Mutating a minibinder against a bacterial nuclear transport factor 2 family protein

Target sequence: MKRKQDQTHTKKKMKVIENYKMAIENSDENLLKEVFASQVRVEVPAGPSVDHPASTASYILSQVAKTAPGIRCDLTADAGNNWFFLCFEGELESQKLQAIDQVHLNNDGKIDHIIIYMRPIPVAQKFAEVIMQRLQPAR

Starting binder sequence: SRRERLERALRDSRYISAAVAFGFPPGMDPEEAVRRSYEVIREVDPELAERLLEKAREAGSEEEIEKALQEILSEFEGVLEKKLEEE

Computed backbone of the complex, before any changes:
Amino acid sequence: MKRKQDQTHTKKKMKVIENYKMAIENSDENLLKEVFASQVRVEVPAGPSVDHPASTASYILSQVAKTAPGIRCDLTADAGNNWFFLCFEGELESQKLQAIDQVHLNNDGKIDHIIIYMRPIPVAQKFAEVIMQRLQPAR
Amino acid sequence: SRRERLERALRDSRYISAAVAFGFPPGMDPEEAVRRSYEVIREVDPELAERLLEKAREAGSEEEIEKALQEILSEFEGVLEKKLEEE
């Protein structure tokens, strides 16, 4: 019974992580909102930690694959204590980028904390600039 | 319409929230972000807008101003989402 429950909880957690991966790759804002906790702490490479309501976090993060079309996650690792690493690769303006999303699941199996690492530094800076341009309100 | 005004406020708030996270774009620094946020917030939640000004005036660093922006804008975006659901 204990071993079966552990396997079931692991499969449920991996399903949430797989949904997050697919949502990023496909710019699926609704799927992001479904996997996010009501408040999500987000740390991006160049900035401070920011707490967002789920709808804002899902809106912002849905811009990732629009900014780096074809971005894909080919490696996922369970780091224990409800932390997971997802390694993404993509391109921005014909420049290769590599990113890691460090993702935490709360006790309800929802994502409540995301830390994003990106290299190389010049491409990460350009990524931030382009995503901010995409978020700029129309006049 | 009221819905269009709320949706614009939400987009404006999210943009400033993203600027705190990703870095301020040209033409915006923490002080300008406070002024823009105040103008956006006060048309929907004047009390929250005044709380932003109070926190910003009490801040002793740009980091503290950015933290104030983060806290107030996150709360404001929640307020806006609830109001939009009522529309």

All structures, and every verdict on whether a mutation strengthened, weakened or maintained binding, came from computation rather than measurement.

The first mutant, R14I in binder helix 1, increased predicted affinity. Arginine had hydrogen-bonded to target S55 and T56 while lying against T56 and Y59. Isoleucine gave up those bonds, stayed against T56 and Y59, and also reached target I60. Binder R11 gained contact with target Y59, although binder E81 lost its salt bridge to target K33. A compact hydrophobic side chain seemed to suit this largely nonpolar stretch of target helix better than a long, charged one. R14I became the running best.

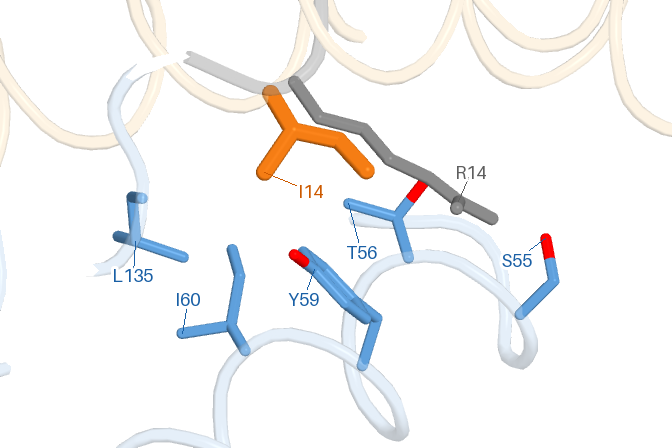
R14I beside target S55, T56, Y59 and I60, with the old side chain gray, the new one orange and target residues blue. Throughout, dashed lines are the polar contacts of just the one model drawn; only those that persist from model to model count as bonds in the text.

Y15F, at the next position in helix 1, decreased predicted affinity. Phenylalanine touched the same target residues as tyrosine, M132, L135, Q136 and P137, so the local contacts did not explain the drop. Farther away, binder Q70 lost a hydrogen bond to the target S49 backbone, and binder E81 came off target S55. Removing the hydroxyl may have subtly changed how the binder sat. Y15 was kept.

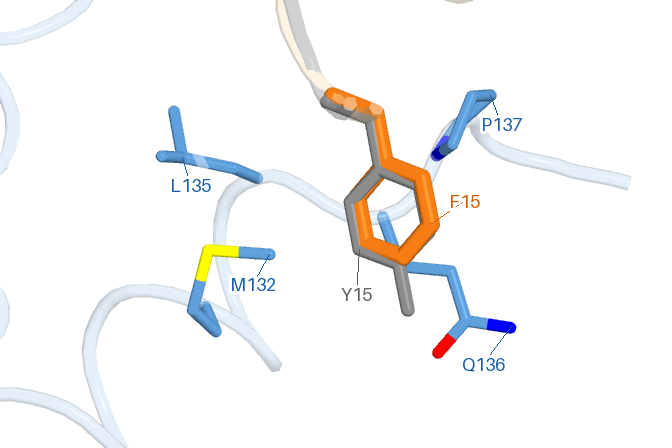
Y15F with target M132, L135, Q136 and P137.

With I14L, predicted affinity fell sharply. Isoleucine had rested against target T56, Y59 and I60, but the leucine mutant could not be placed reliably on the target. The two side chains are isomers of similar hydrophobicity, which suggested that shape mattered here, perhaps isoleucine's branch close to the backbone. The running best retained I14.

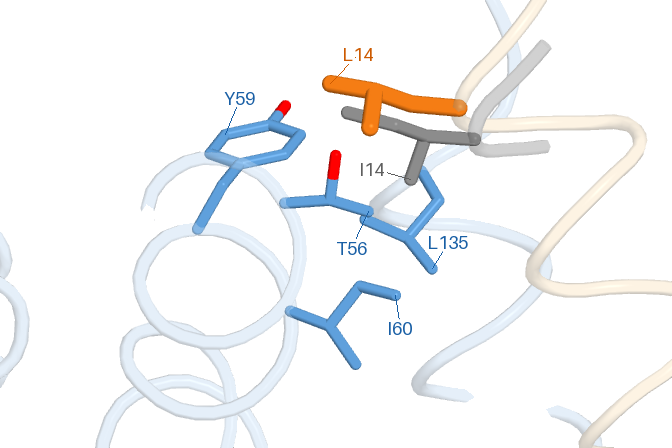
I14L with target T56, Y59, I60 and L135.

F22Y, also in helix 1, caused a large decrease in predicted affinity. Phenylalanine had occupied a hydrophobic patch formed by target V44, A128, I131 and M132. Tyrosine kept V44 but otherwise faced target V50 and hydrogen-bonded to H52. In this altered pose, binder F24 met target A46 and A128, while binder Q70 lost its contacts with target S49 and V50. The patch probably could not accommodate a hydroxyl, and the new hydrogen bond did not compensate. The mutation was dropped.

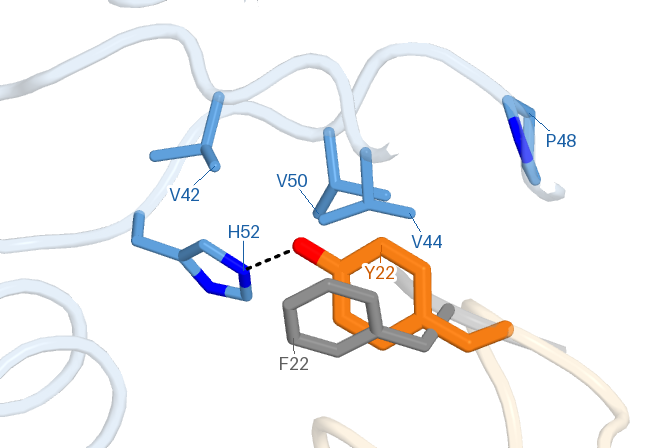
F22Y with target V42, V44, P48, V50 and H52, the old binder superimposed on the new pose.

F22K likewise lowered predicted affinity greatly, and no dependable binding arrangement emerged. Lysine would bring a charge among the nonpolar target side chains that had surrounded the ring. Together with the tyrosine result, this suggested that the site tolerated polar groups poorly. F22 stayed.

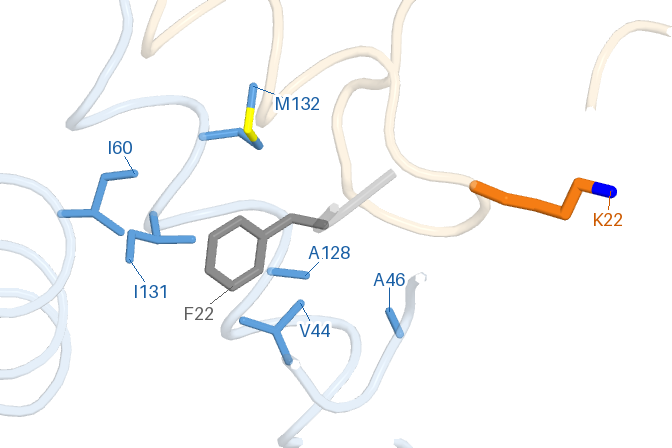
F22K superimposed on the earlier design's pose, with target V44, I60, A128, I131 and M132.

D12Y left predicted affinity essentially unchanged. Aspartate at this helix 1 position had only grazed target P137, and tyrosine did the same despite its size. The position appeared too peripheral for an aromatic ring to add useful contact, and the mutation was not adopted.

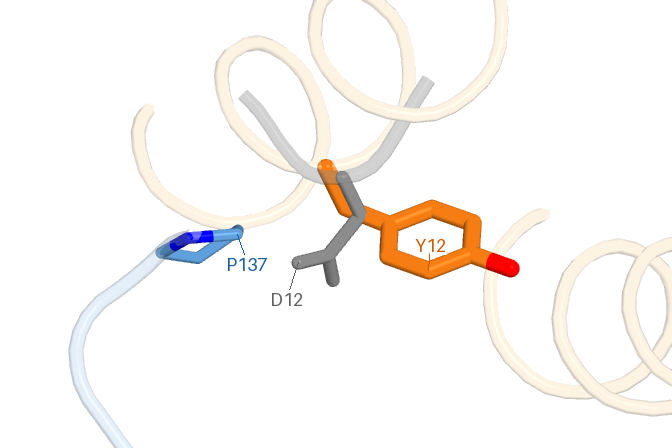
D12Y near target P137.

Predicted affinity dropped steeply with P25D, in the binder loop after helix 1. Proline had made only marginal contact with target M132, yet the mutant's position on the target was uncertain. So small a contact hardly explained the loss. Proline may have held the loop in shape near binder F22, or a negative charge may have been unwelcome beside the methionine. P25 was retained.

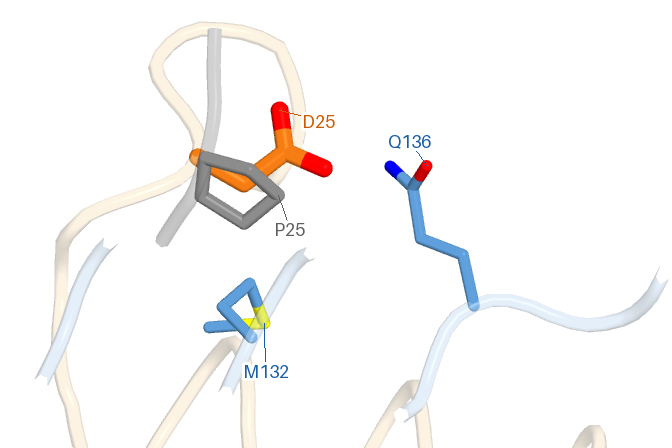
P25D near target M132 and Q136.

E81P, in binder helix 4, also produced a large decrease in predicted affinity. Glutamate had lain against target S55 and hydrogen-bonded to it, whereas the mutant gave no trustworthy model of the complex. Proline cannot make that side-chain bond and lacks the backbone NH a helix needs, so both the contact and the helix may have suffered. The running best was unchanged.

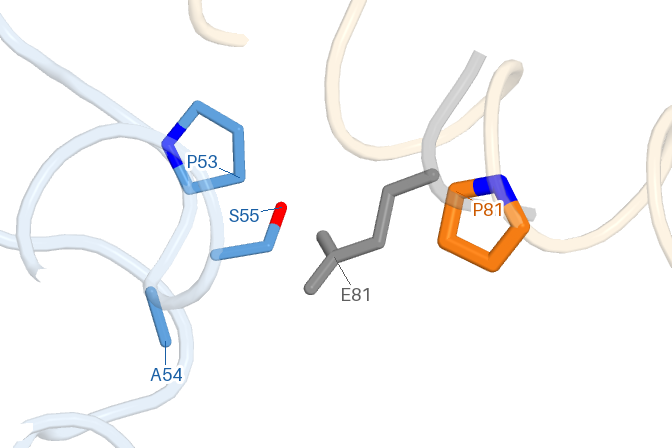
E81P superimposed on the earlier design's pose, with target P53, A54 and S55.

For A19I in helix 1, the predicted affinity was much lower. Alanine had just brushed target M132, and with isoleucine the binder had no well-defined placement. Although a larger hydrophobic group might seem a good partner for methionine, there may have been no room for it, either against the target or within the binder. A19 was kept.

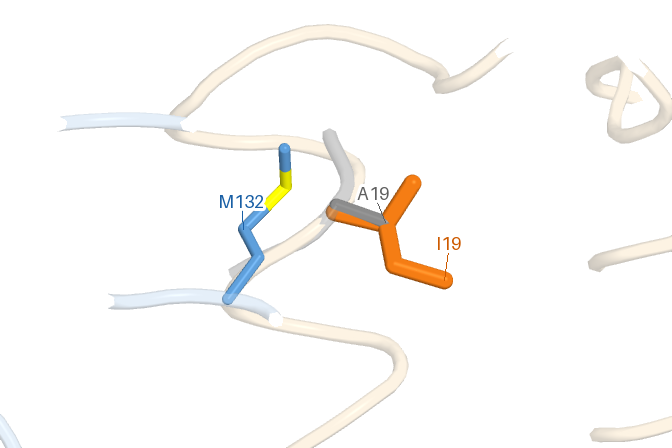
A19I near target M132.

Y15A markedly decreased predicted affinity. The tyrosine had spanned target M132, L135, Q136 and P137, where a helix runs into a loop, and the alanine mutant could not be positioned with any certainty. A methyl group could cover little of that surface. Since phenylalanine had cost less, the ring probably supplied much of this position's contribution. Tyrosine remained.

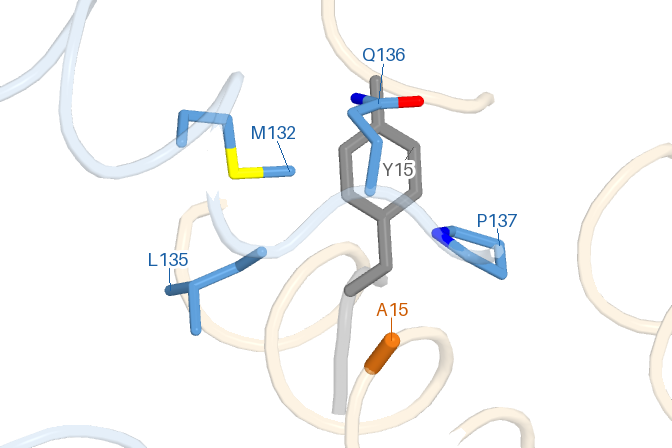
Y15A with target M132, L135, Q136 and P137.

A21N, in helix 1, brought a large increase in predicted affinity. Alanine had engaged the target through a backbone-to-backbone hydrogen bond with G47. Asparagine instead hydrogen-bonded to the backbones of target V42 and P48 and to H52, and lay against V50. Around it, binder A18 gained contact with target I60 and binder V20 with target V50. Binder Q70 switched its hydrogen bond from the target S49 backbone to that of D51, while binder S74 lost its own bond there.

A short amide can both donate and accept hydrogen bonds, which probably let it satisfy the polar groups along these target strands and the loop between them. R14I+A21N became the running best.

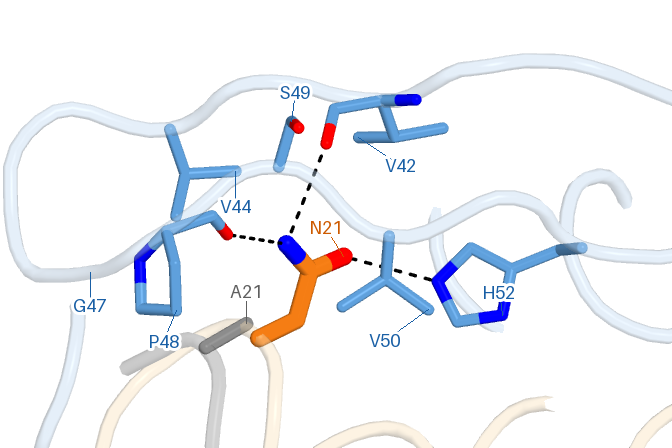
A21N with target V42, G47, P48, V50 and H52.

S74N in helix 4 raised predicted affinity. Serine in the running best had only skimmed target Q39, D51 and P53. Asparagine hydrogen-bonded to Q39 and the D51 backbone and settled against P53, though binder Q70 no longer rested on D51. The longer polar side chain apparently bridged a gap to the target strands that serine could not quite cross. The mutation was carried forward, making R14I+A21N+S74N the running best.

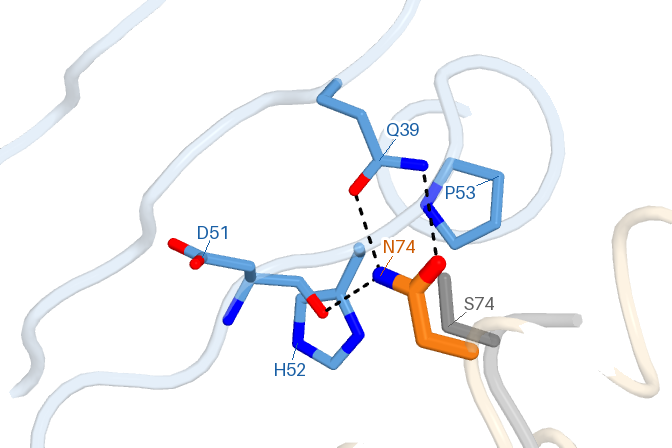
S74N with target Q39, D51, H52 and P53.

Predicted affinity held about level with Q70E, a turn earlier in helix 4. Like glutamine, glutamate lay against target V50. It added a hydrogen bond to the backbone of target D51, but also brought its negative charge near that aspartate's side chain. The attraction and repulsion may have roughly cancelled, and Q70 was kept.

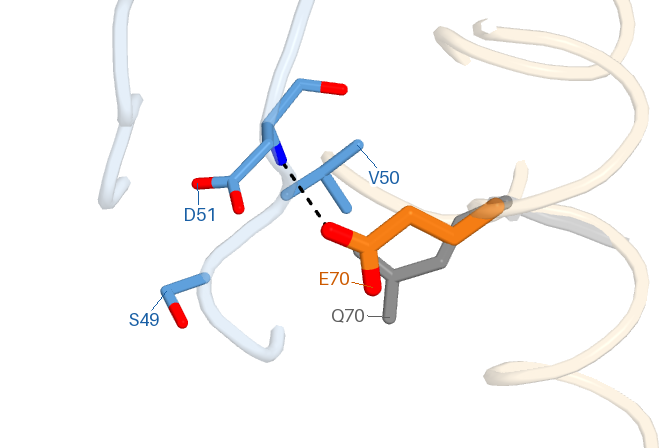
Q70E with target S49, V50 and D51.

Y15E reduced predicted affinity substantially. Of the target surface that tyrosine had covered, glutamate touched only Q136, leaving M132, L135 and P137. A flexible, charged side chain was presumably a poor substitute for a broad ring against these nonpolar residues, consistent with the alanine result. The mutant was set aside.

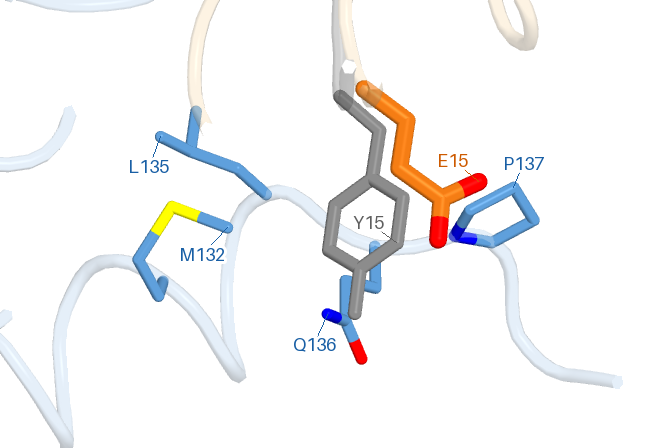
Y15E with target M132, L135, Q136 and P137.

E85A, near the end of helix 4, made no appreciable difference to predicted affinity. Neither glutamate nor alanine had any persistent contact with the target, so this side chain and its charge seemed to contribute little to the interface. The running best stayed as it was.

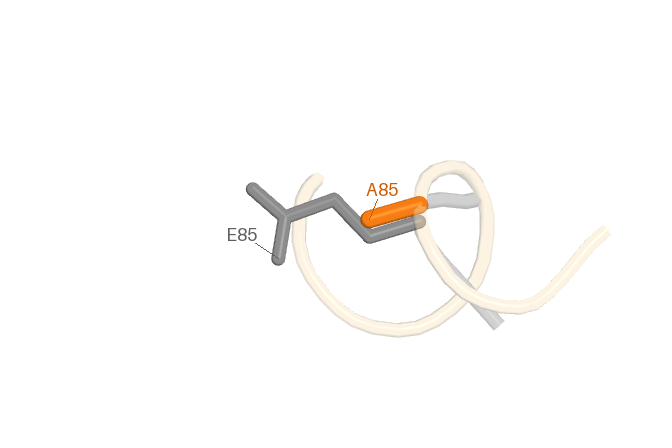
E85A, with no target residue close enough to be drawn.

A large decrease in predicted affinity followed E81Y. Tyrosine lost glutamate's hydrogen bond to target S55, but lay against P53 and S55 and hydrogen-bonded to T56 and its backbone. Across the interface, binder N21 lost its bonds to the target V42 and P48 backbones, binder V20 left target V50, and binder F24 met target A46, Q125 and A128. The ring seemed to gain local contact by shifting the binder away from more valuable interactions. E81 was retained.

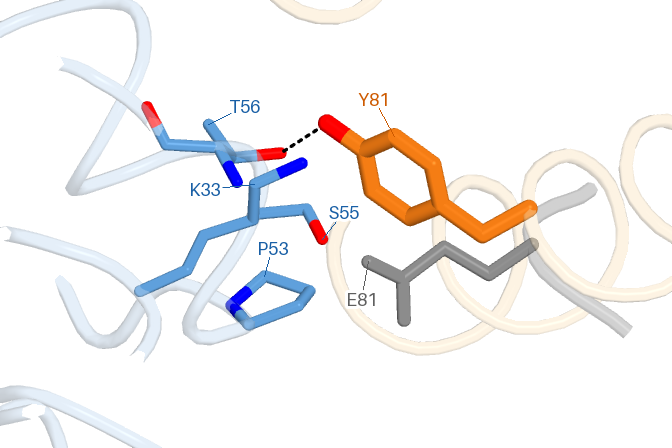
E81Y with target K33, P53, S55 and T56.

Q70F decreased predicted affinity. Phenylalanine rested against target V50 just as glutamine had, so the contacts offered no clear reason. Given that glutamate had been tolerated, a flexible polar side chain may have suited this partly polar strand better than a rigid ring. The mutation was not kept.

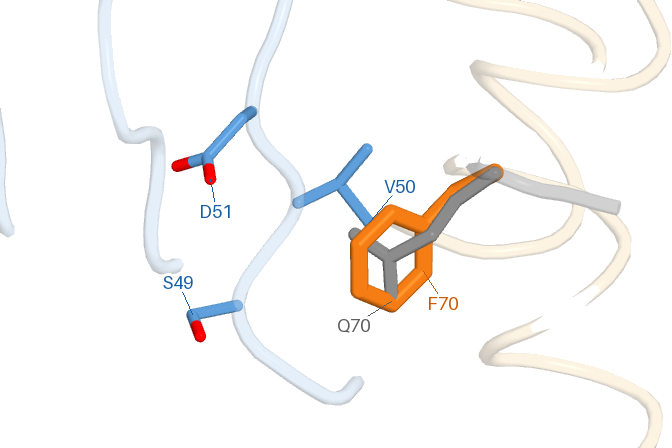
Q70F with target S49, V50 and D51.

With E81V, predicted affinity again decreased greatly. Valine could not hydrogen-bond to target S55 and scarcely reached it. Binder V20 also lost target V50, and binder F22 lost target V44 and I60. None of the replacements at position 81 had shown glutamate's bond to S55, which suggested that it helped keep the whole binder aligned. Glutamate stayed.

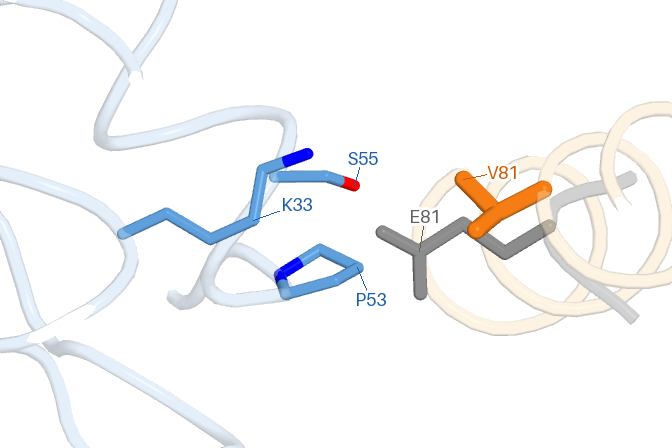
E81V with target K33, P53 and S55.

D12E gave about the same predicted affinity as the running best. The longer side chain made fuller contact with target P137 than aspartate had, without evident benefit. As with tyrosine, this position at the rim appeared permissive, and D12 was kept.

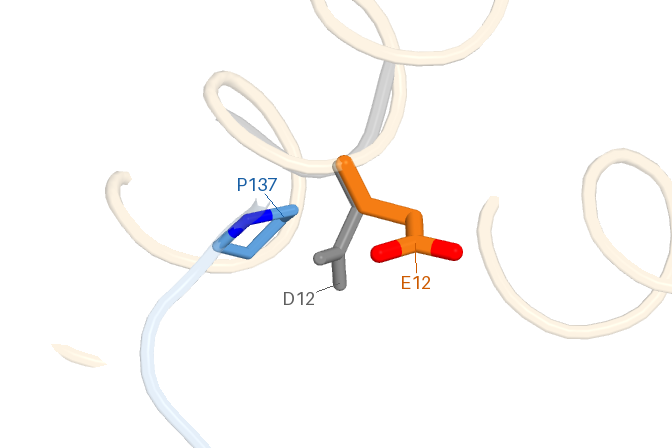
D12E beside target P137.

The best design overall was R14I+A21N+S74N. Its predicted affinity was much higher than that of the starting binder, and its interface was modelled with confidence.

Final binder sequence: SRRERLERALRDSIYISAAVNFGFPPGMDPEEAVRRSYEVIREVDPELAERLLEKAREAGSEEEIEKALQEILNEFEGVLEKKLEEE

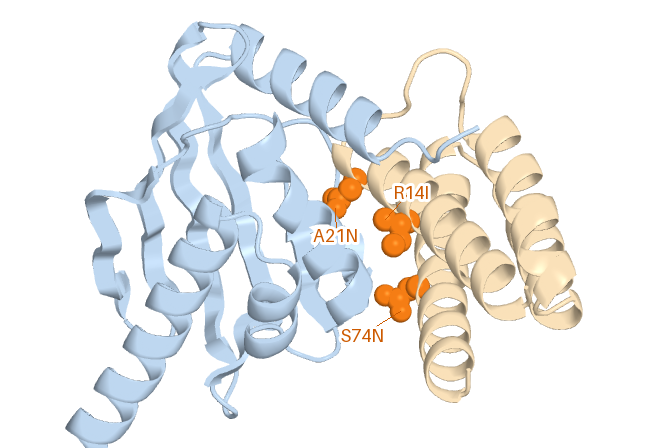
The final complex, with the target pale blue, the binder pale orange and the side chains changed by R14I+A21N+S74N as orange spheres.

Against this target, the predictions favored closely fitted, largely hydrophobic side chains on binder helix 1. These were isoleucine at 14 against target T56, Y59 and I60, tyrosine at 15 across target M132, L135, Q136 and P137, and phenylalanine at 22 among target V44, I60, A128, I131 and M132. Binder R11, A18 and V20 supplied supporting contacts.

Beside that nonpolar core, the predictions favored hydrogen-bonding side chains of the appropriate length. Asparagine at binder position 21, which gave the largest gain, engaged target H52 and the V42 and P48 backbones, and asparagine at 74 reached target Q39 and the D51 backbone. Glutamate at binder position 81 held target S55, while glutamine or glutamate at 70 served against target V50. Binder E77 also hydrogen-bonded to target T56 but was never varied. Positions 12 and 85 tolerated the changes tried.

The predictions argued against polar groups at binder position 22, loss of the ring at 15, extra bulk at 19, a ring at 70, aspartate in place of P25, and proline, tyrosine or valine at 81. Even the conservative-looking I14L, Y15F and F22Y lowered predicted affinity, and new local hydrogen bonds did not help when the rest of the interface shifted as they formed.